# Side-chain chemistry of a nanobody against a nuclear transport factor 2 family protein

The site on this nuclear transport factor 2 family protein from Oceanospirillales posed a mixed chemical problem. Acidic side chains and exposed backbone lay beside aromatic and aliphatic surface, so a binder had to cover nonpolar groups without stranding polar ones.

Target sequence: MTSIENAVNNLQVLCRAGNVDKLQAECFTPQAMICGEGAPGIASGEATIREVLGYVLEATPNLSISITQAQEITPSVVSTWLQWSCPSDEGPIEFRSLAVWKKVDETWKIVSDMYGLGRF

Starting nanobody: DVQLVESGGGLVQAGGSLGLSCAASGTILRTIAKGWYRQAPGKQREMVATSTGRGRINYADSAKGRFTISRDNAKNTVYLQMNSLKPEDTAVYYCNYLALVALFQPEDYWGQGTQVTVSS

The two are predicted to dock like this:
């Protein structure tokens, strides 16, 4: 199991736990940017990212995340093509993202994430 | 387009009960929160009860112990059971969904309202 696989697993665990502050601190850099299908623009800044993550956590309490493909760009930069699966009694959601991770103090944190509906 | 339709309002004597329902139509990916608000003549709209996607329920002090919010997520419907009604409960009751039509871009949707009148 690679360190990026552990980072994705931790992302999943923290998303399911629902603690937005811990999720943001452990999985995202302070300079992270998030955008995707339907977004009015690129979300950046700690307060704005916290707000977006809060909506993710409320919308997807039972989510799972799998790595479809991972690509080492440099020893300290990895991209992951993530499949997010979110069952619910409101009907399931499937969405995909490209997350770019940077190694920070021996941990991997997301610097950019771009998402959209669907499956790979 | 998302539309909310309330039903169940009417005239009732003090001490009586009414059940309100609100069904959503249109494409909704997830709801972040569902709730009931009311507006009496000459007053501002106030929260009565809310229920979030992770199951947190909040009531206004005036509703605690008398009103119960519930939901059927498979039918995308929210309910308000109102017991021990008082003349001061007279108002137009609105349902509200904070909902995702696109990923992580929540918007507020409001029904047209249903009149509840409690006679002494």
């Amino acid at each position: 199991m690679t360190s990026i696989e552990n980072a994705v697993n931790n992302l999943q665990v923290l998303c399911r736990a629902g603690n937005v502050d811990k999720l943001q601190a452990e999985c995202f850099t302070p300079q992270a940017m998030i955008c995707g299908e339907g977004a009015p623009g690129i979300a950046s800044g700690e307060a704005t990212i916290r707000e977006v993550l809060g909506y993710v956590l409320e919308a997807t309490p039972n989510l799972s995340i799998s790595i479809t493909q991972a690509q080492e760009i440099t020893p300290s930069v990895v991209s992951t093509w993530l499949q997010w699966s979110c069952p619910s009694d409101e009907g399931p959601i499937e969405f995909r993202s490209l997350a770019v991770w940077k190694k920070v103090d021996e941990t991997w944190k997301i610097v950019s994430d771009m998402y959209g509906l669907g499956r790979f | 387009d998302v539309q909310l339709v309330e039903s169940g309002g009417g005239l009732v004597q003090a001490g009586g009960s009414l059940g309100l329902s609100c069904a959503a139509s249109g494409t909704i990916l997830r709801t972040i929160a569902k709730g009931w608000y009311r507006q009496a003549p000459g007053k501002q709209r106030e929260m009565v009860a809310t229920s979030t996607g992770r199951g947190r329920i909040n009531y206004a002090d005036s509703a605690k112990g008398r009103f119960t919010i519930s939901r059927d997520n498979a039918k995308n419907t929210v309910y308000l059971q109102m017991n021990s009604l008082k003349p001061e409960d007279t108002a137009v009751y609105y349902c509200n969904y904070l909902a995702l039509v696109a990923l992580f871009q929540p918007e507020d949707y409001w029904g047209q309202g249903t009149q509840v009148t409690v006679s002494s």

All structures and outcomes here were computed, and none was measured. Numbering runs sequentially along each chain rather than following an antibody scheme. Each candidate was made from the baseline, the best design up to that point.

## Arg54His

The binder's Arg54, in CDR2, hydrogen-bonded to the target backbone at Cys15, Arg16 and Leu57 and lay against Leu57, Glu58 and Pro61. The predicted interaction suffered with Arg54His, and the substitution was dropped. Histidine still touched Glu58 and Pro61 but made none of the hydrogen bonds, probably for want of arginine's reach and multiple donors.

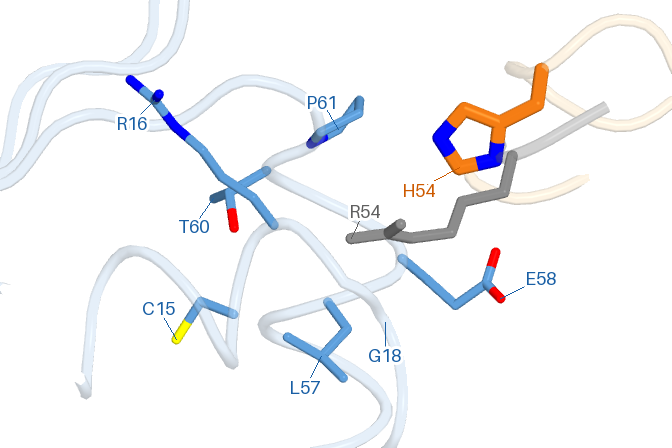
Arg54His, with the old side chain in gray, the new in orange, and target residues including Cys15, Arg16, Leu57 and Glu58 in blue. The close-ups each come from a single predicted structure, whose polar contacts are dashed; some don't hold up in repeat predictions, and the text doesn't count them.

## Lys34Asn + Phe104Val

Lys34 in CDR1 grazed the target's Glu90, while Phe104 in CDR3 rested against Val56, Phe95 and Tyr115. For this variant, the interface was predicted to bind far worse, and the baseline stood. Asn34 had no steady contact, and Val104 sat by the target's Gly38 and Ala39. Leaving the hydrophobic patch may have been costly, though neither substitution was tested alone.

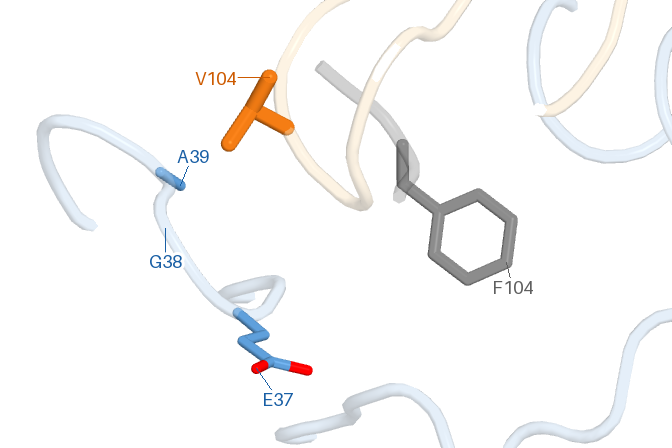
Phe104Val beside target Glu37, Gly38 and Ala39, with the old binder laid onto the new pose.

## Arg30Ser

Arg30 in CDR1 hydrogen-bonded to the target backbone at Ala59 and Gly91 and touched Ala59, Glu90 and Ile93. Arg30Ser pushed predicted binding downward and was discarded. Serine kept only the bond to Ala59. New salt bridges from the binder's Lys34 and Arg71 to the target's Asp89 apparently could not replace a side chain that spanned two target segments.

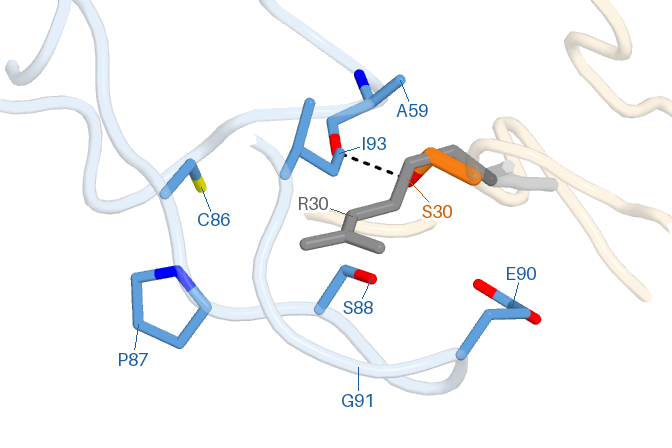
Arg30Ser among target residues including Ala59, Glu90, Gly91 and Ile93.

## Ile32Ser

Ile32 in CDR1 nestled against the target's Tyr55, Glu58 and Ala59. All told, the Ile32Ser variant was predicted to bind far more weakly, so isoleucine stayed. No reliable bound arrangement emerged. A small hydroxyl side chain was probably a poor cover for this face of the target helix.

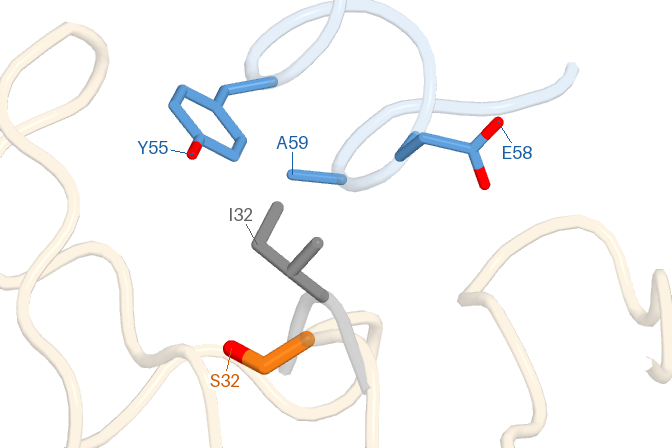
Ile32Ser with target Tyr55, Glu58 and Ala59.

## Ala102Leu

Ala102 in CDR3 only brushed the target's Gly38. Ala102Leu had essentially no effect on predicted binding and was not kept. Leucine made fuller contact with Gly38 but found no other partner, suggesting that there was no pocket here to fill.

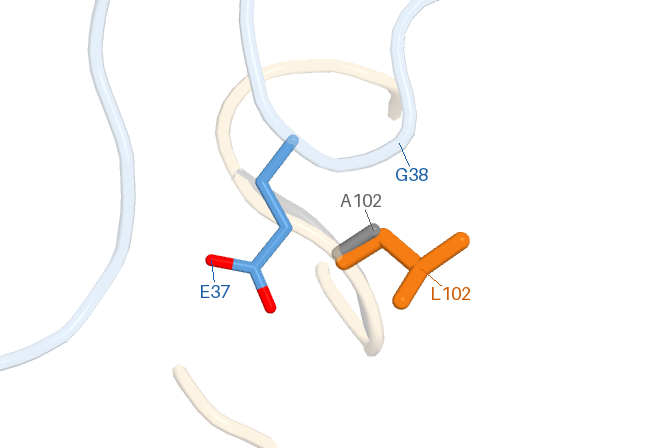
Ala102Leu next to target Glu37 and Gly38.

## Leu100Asn

Leu100 in CDR3 made marginal contact with the target's Ala59. Modelling of Leu100Asn gave impaired binding, and leucine was retained. Asparagine touched Ala59 just as lightly, but the binder's Ile32, Arg54 and Gln105 lost packing against Tyr55, Glu58 and Pro40, respectively. A nonpolar residue here may have supported the surrounding loops.

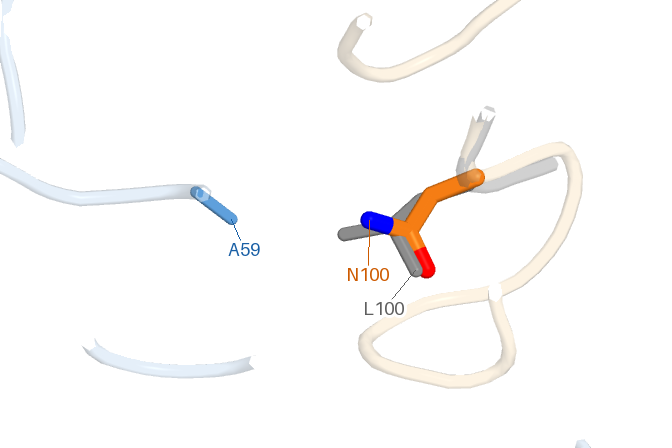
Leu100Asn near target Ala59.

## Gln105Gly

Gln105 in CDR3 lay against the target's Ala39 and Pro40. The computed interaction suffered badly with Gln105Gly, which was set aside. The candidate could not be placed on the target with confidence. Glycine both removes the side chain and frees the backbone, so it may have loosened CDR3.

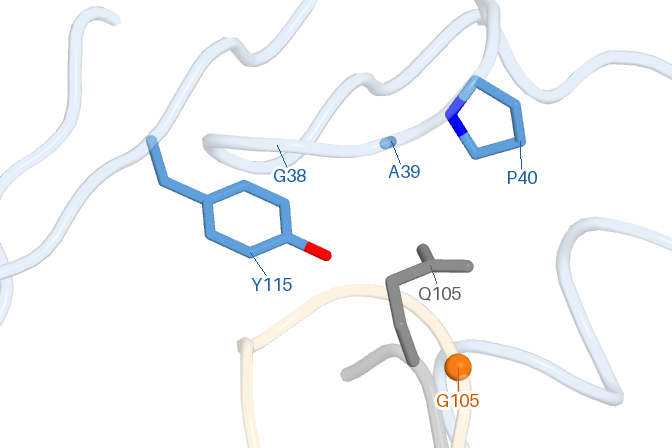
Gln105Gly with target Gly38, Ala39, Pro40 and Tyr115.

## Ala102Arg

This candidate put arginine in place of CDR3's Ala102, which skimmed the target's Gly38. For Ala102Arg, the interface was expected to bind about as before, and alanine remained. Arginine leaned on Gly38 without forming a salt bridge to neighbouring Glu37. As with leucine, the extra bulk probably sat at the rim of the interface.

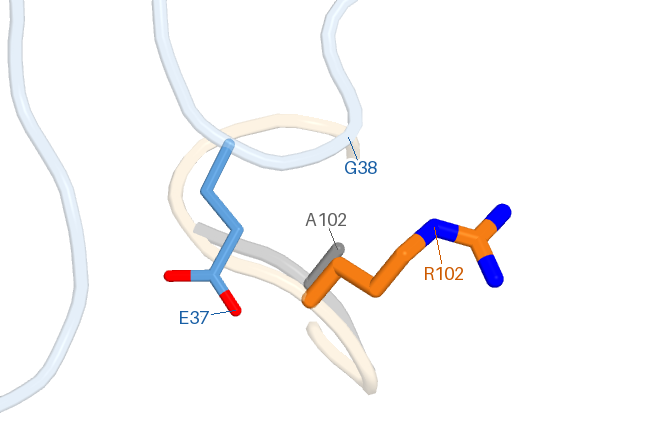
Ala102Arg beside target Glu37 and Gly38.

## Gln105Arg + Pro106Ala

In CDR3, Gln105 contacted the target's Ala39 and Pro40, and Pro106 contacted Tyr55. Basically, the pair pushed predicted binding neither way, leaving the baseline in place. Arg105 only grazed Gly38 and Pro40, while Ala106 still met Tyr55. Elsewhere, contacts gained with the target's Gly38, Glu58 and Ala59 may have offset those lost with Phe95, Gly116 and Leu117.

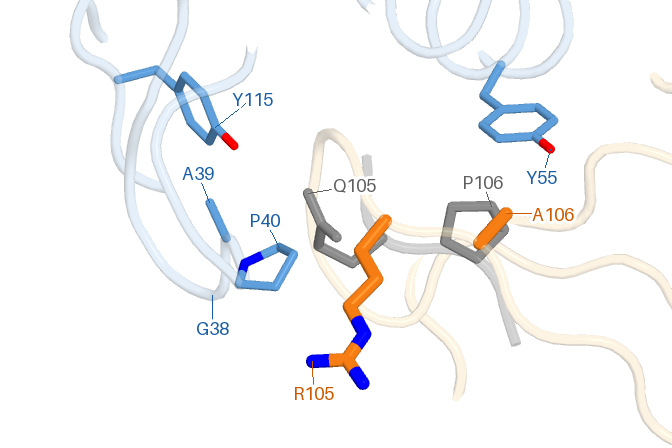
Gln105Arg + Pro106Ala with target Gly38, Ala39, Pro40, Tyr55 and Tyr115.

## Gly53Asn + Leu103Asp

Gly53 in CDR2 scarcely reached the target's Glu58, while Leu103 in CDR3 covered Phe95, Tyr115, Gly116 and Leu117. All told, this variant was predicted to bind far more weakly and was rejected. It gave no trustworthy complex. Aspartate may have been ill suited to nonpolar surface near the target's Glu37, or asparagine may have crowded CDR2.

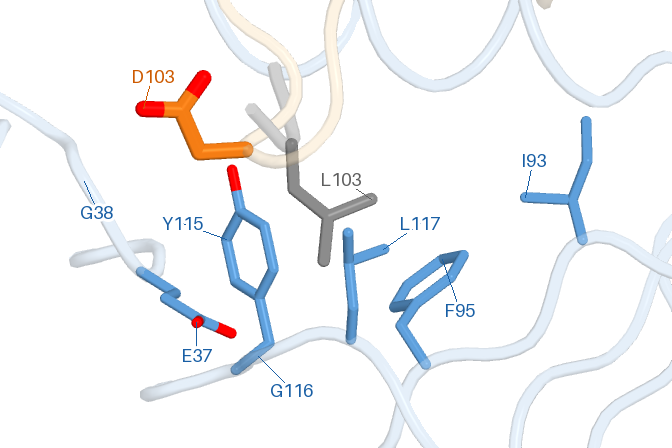
Leu103Asp among target residues including Glu37, Phe95, Tyr115 and Leu117.

## Lys34Arg + Leu100Val

Lys34 in CDR1 and Leu100 in CDR3 lightly touched the target's Glu90 and Ala59, respectively. Lys34Arg + Leu100Val greatly weakened predicted binding and was dropped. No dependable bound structure resulted. Such slight original contacts did not explain so large a loss, and the effects of the two substitutions could not be separated.

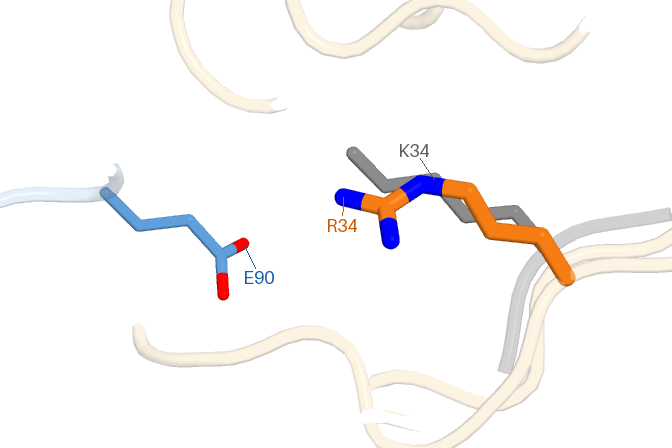
Lys34Arg near target Glu90.

## Ile32Val + Phe104Met

Ile32 in CDR1 met the target's Tyr55, Glu58 and Ala59, and Phe104 in CDR3 met Val56, Phe95 and Tyr115. Modelling of Ile32Val + Phe104Met gave improved binding, and this candidate became the baseline.

Val32 kept Tyr55 and Glu58, while Met104 reached the target's Ile34, Val52 and Tyr115. The binder's Thr52, Leu98 and Leu100 gained contacts with Glu58, Tyr55 and Ala59, respectively, although its Arg30 and Leu103 lost some. A smaller branched residue and a flexible hydrophobic one may have let the loops settle against the helix, but the credit belonged to the pair.

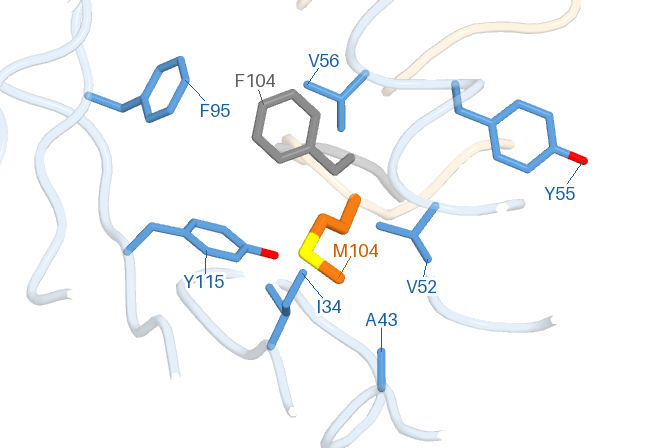
Phe104Met among target residues including Ile34, Val52, Val56, Phe95 and Tyr115.

## Val32Leu + Arg56Lys

Val32 in CDR1 sat against the target's Tyr55 and Glu58, and Arg56 in CDR2 formed a salt bridge with Glu58. The predicted interaction suffered severely with this pair, and neither substitution was kept. The binder's placement became uncertain. Leucine's different branching may have fitted the helix poorly, or lysine may not have reproduced arginine's geometry despite its matching charge.

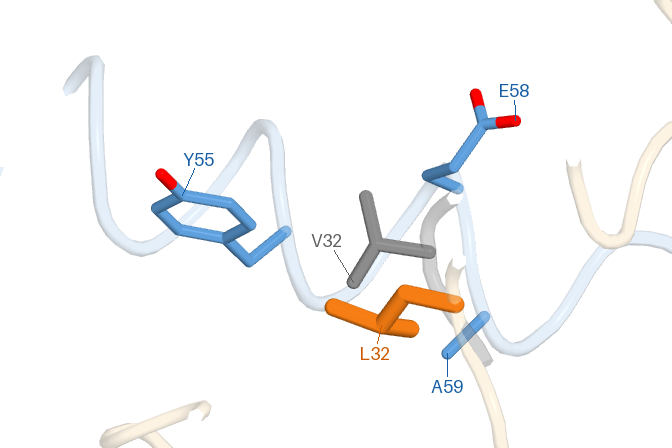
Val32Leu with target Tyr55, Glu58 and Ala59.

## Thr31Ser

Thr31 in CDR1 hydrogen-bonded to the target's Glu90 through both backbone and side chain. For Thr31Ser, the modelled interface bound about the same, so threonine stayed. Serine preserved both bonds, and the binder's Arg30 regained its bond to the Ala59 backbone. Threonine's methyl group therefore seemed dispensable.

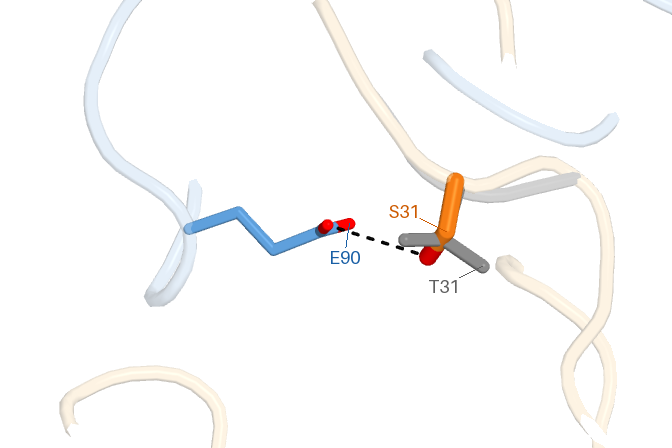
Thr31Ser beside target Glu90.

## Leu103Ser

In the current baseline, Leu103 in CDR3 lay against the target's Val56, Phe95 and Tyr115. Leu103Ser pushed predicted binding upward and was carried into a new baseline.

Serine touched the target's Glu37 and hydrogen-bonded to its backbone. The binder's Arg30 gained a bond to the Ala59 backbone and a salt bridge with Glu90, although Leu29, Leu100 and Ala102 lost some packing. A small, neutral hydroxyl side chain probably let CDR3 reseat along the Glu37 loop. Aspartate, tried earlier in a pair and on a different baseline, might have been repelled there.

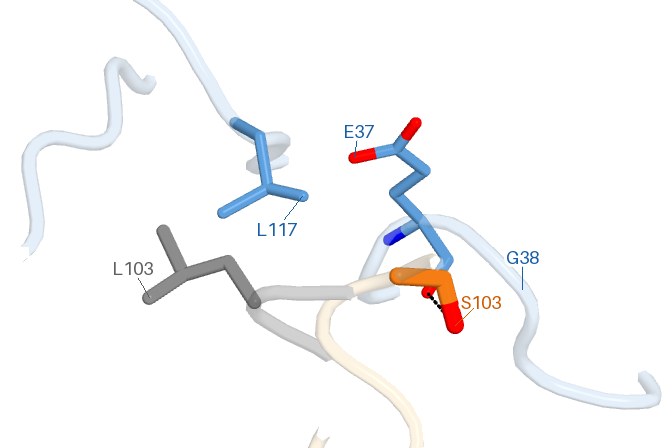
Leu103Ser with target Glu37, Gly38 and Leu117, with the old binder laid onto the new pose.

## Leu100Met

Leu100 in CDR3 now only brushed the target's Ala59 and Ile93. Leu100Met had no appreciable effect on predicted binding and was not adopted. Methionine settled against Tyr55 and Ala59, but the binder's Arg30 lost its salt bridge with Glu90 and Met104 lost packing against Glu37. These changes plausibly cancelled out.

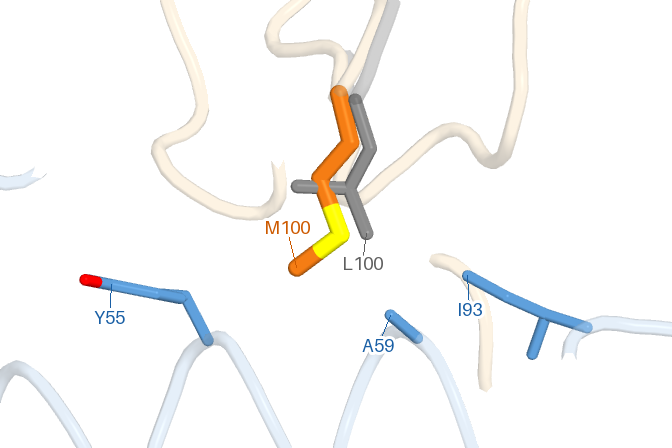
Leu100Met with target Tyr55, Ala59 and Ile93.

## Arg54Tyr

Arg54 in CDR2 now hydrogen-bonded to the target backbone at Cys15, Arg16, Leu57 and Thr60. Modelling of Arg54Tyr gave greatly impaired binding, and arginine was retained. No credible bound arrangement was found. Like histidine, tyrosine probably could not serve several backbone carbonyls at once as a guanidinium group can.

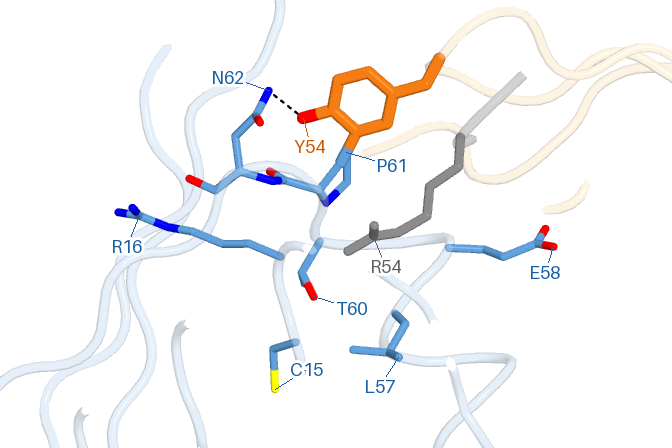
Arg54Tyr among target residues including Cys15, Arg16, Leu57 and Thr60.

## Ile32Val + Leu103Ser + Phe104Met

The best design carried these three substitutions. It had a confidently modelled interface and was predicted to bind far better than the starting nanobody.

Final sequence: DVQLVESGGGLVQAGGSLGLSCAASGTILRTVAKGWYRQAPGKQREMVATSTGRGRINYADSAKGRFTISRDNAKNTVYLQMNSLKPEDTAVYYCNYLALVASMQPEDYWGQGTQVTVSS

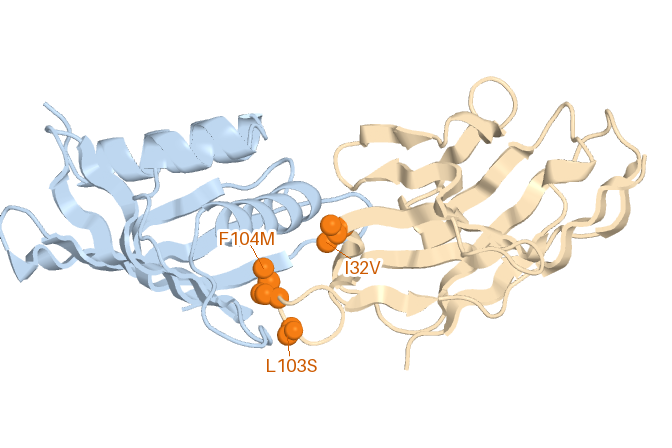
The whole final complex, with the target in pale blue, the binder in pale orange, and side chains that differ from the start as orange spheres.

## What the target wanted from a binder

In CDR1 and CDR2, the predictions favored arginine at binder positions 30 and 54, where its long side chain reached target backbone. Threonine or serine at 31 served the target's Glu90, while the binder's Thr52 and framework Asn73, neither of them varied, hydrogen-bonded to Glu58 and Asp89. Position 32 did best with a beta-branched hydrophobic residue against the target's Tyr55.

In CDR3, they favored serine at 103 and methionine at 104, the latter tested only alongside Val32. In the final model, Ser103 and the backbones of Met104 and Gln105 all bonded to the target's Glu37 backbone. Met104 covered Phe95, Tyr115, Gly116 and Leu117, the surface originally held by Leu103. Position 100 suited leucine or methionine, and 102 tolerated larger side chains without benefit.

The predictions argued against aromatic rings at 54, serine at 30 or 32, asparagine at 100 and glycine at 105. Lys34Asn + Phe104Val, Gly53Asn + Leu103Asp, Lys34Arg + Leu100Val and Val32Leu + Arg56Lys were strongly disfavored as pairs, although the last two looked chemically conservative.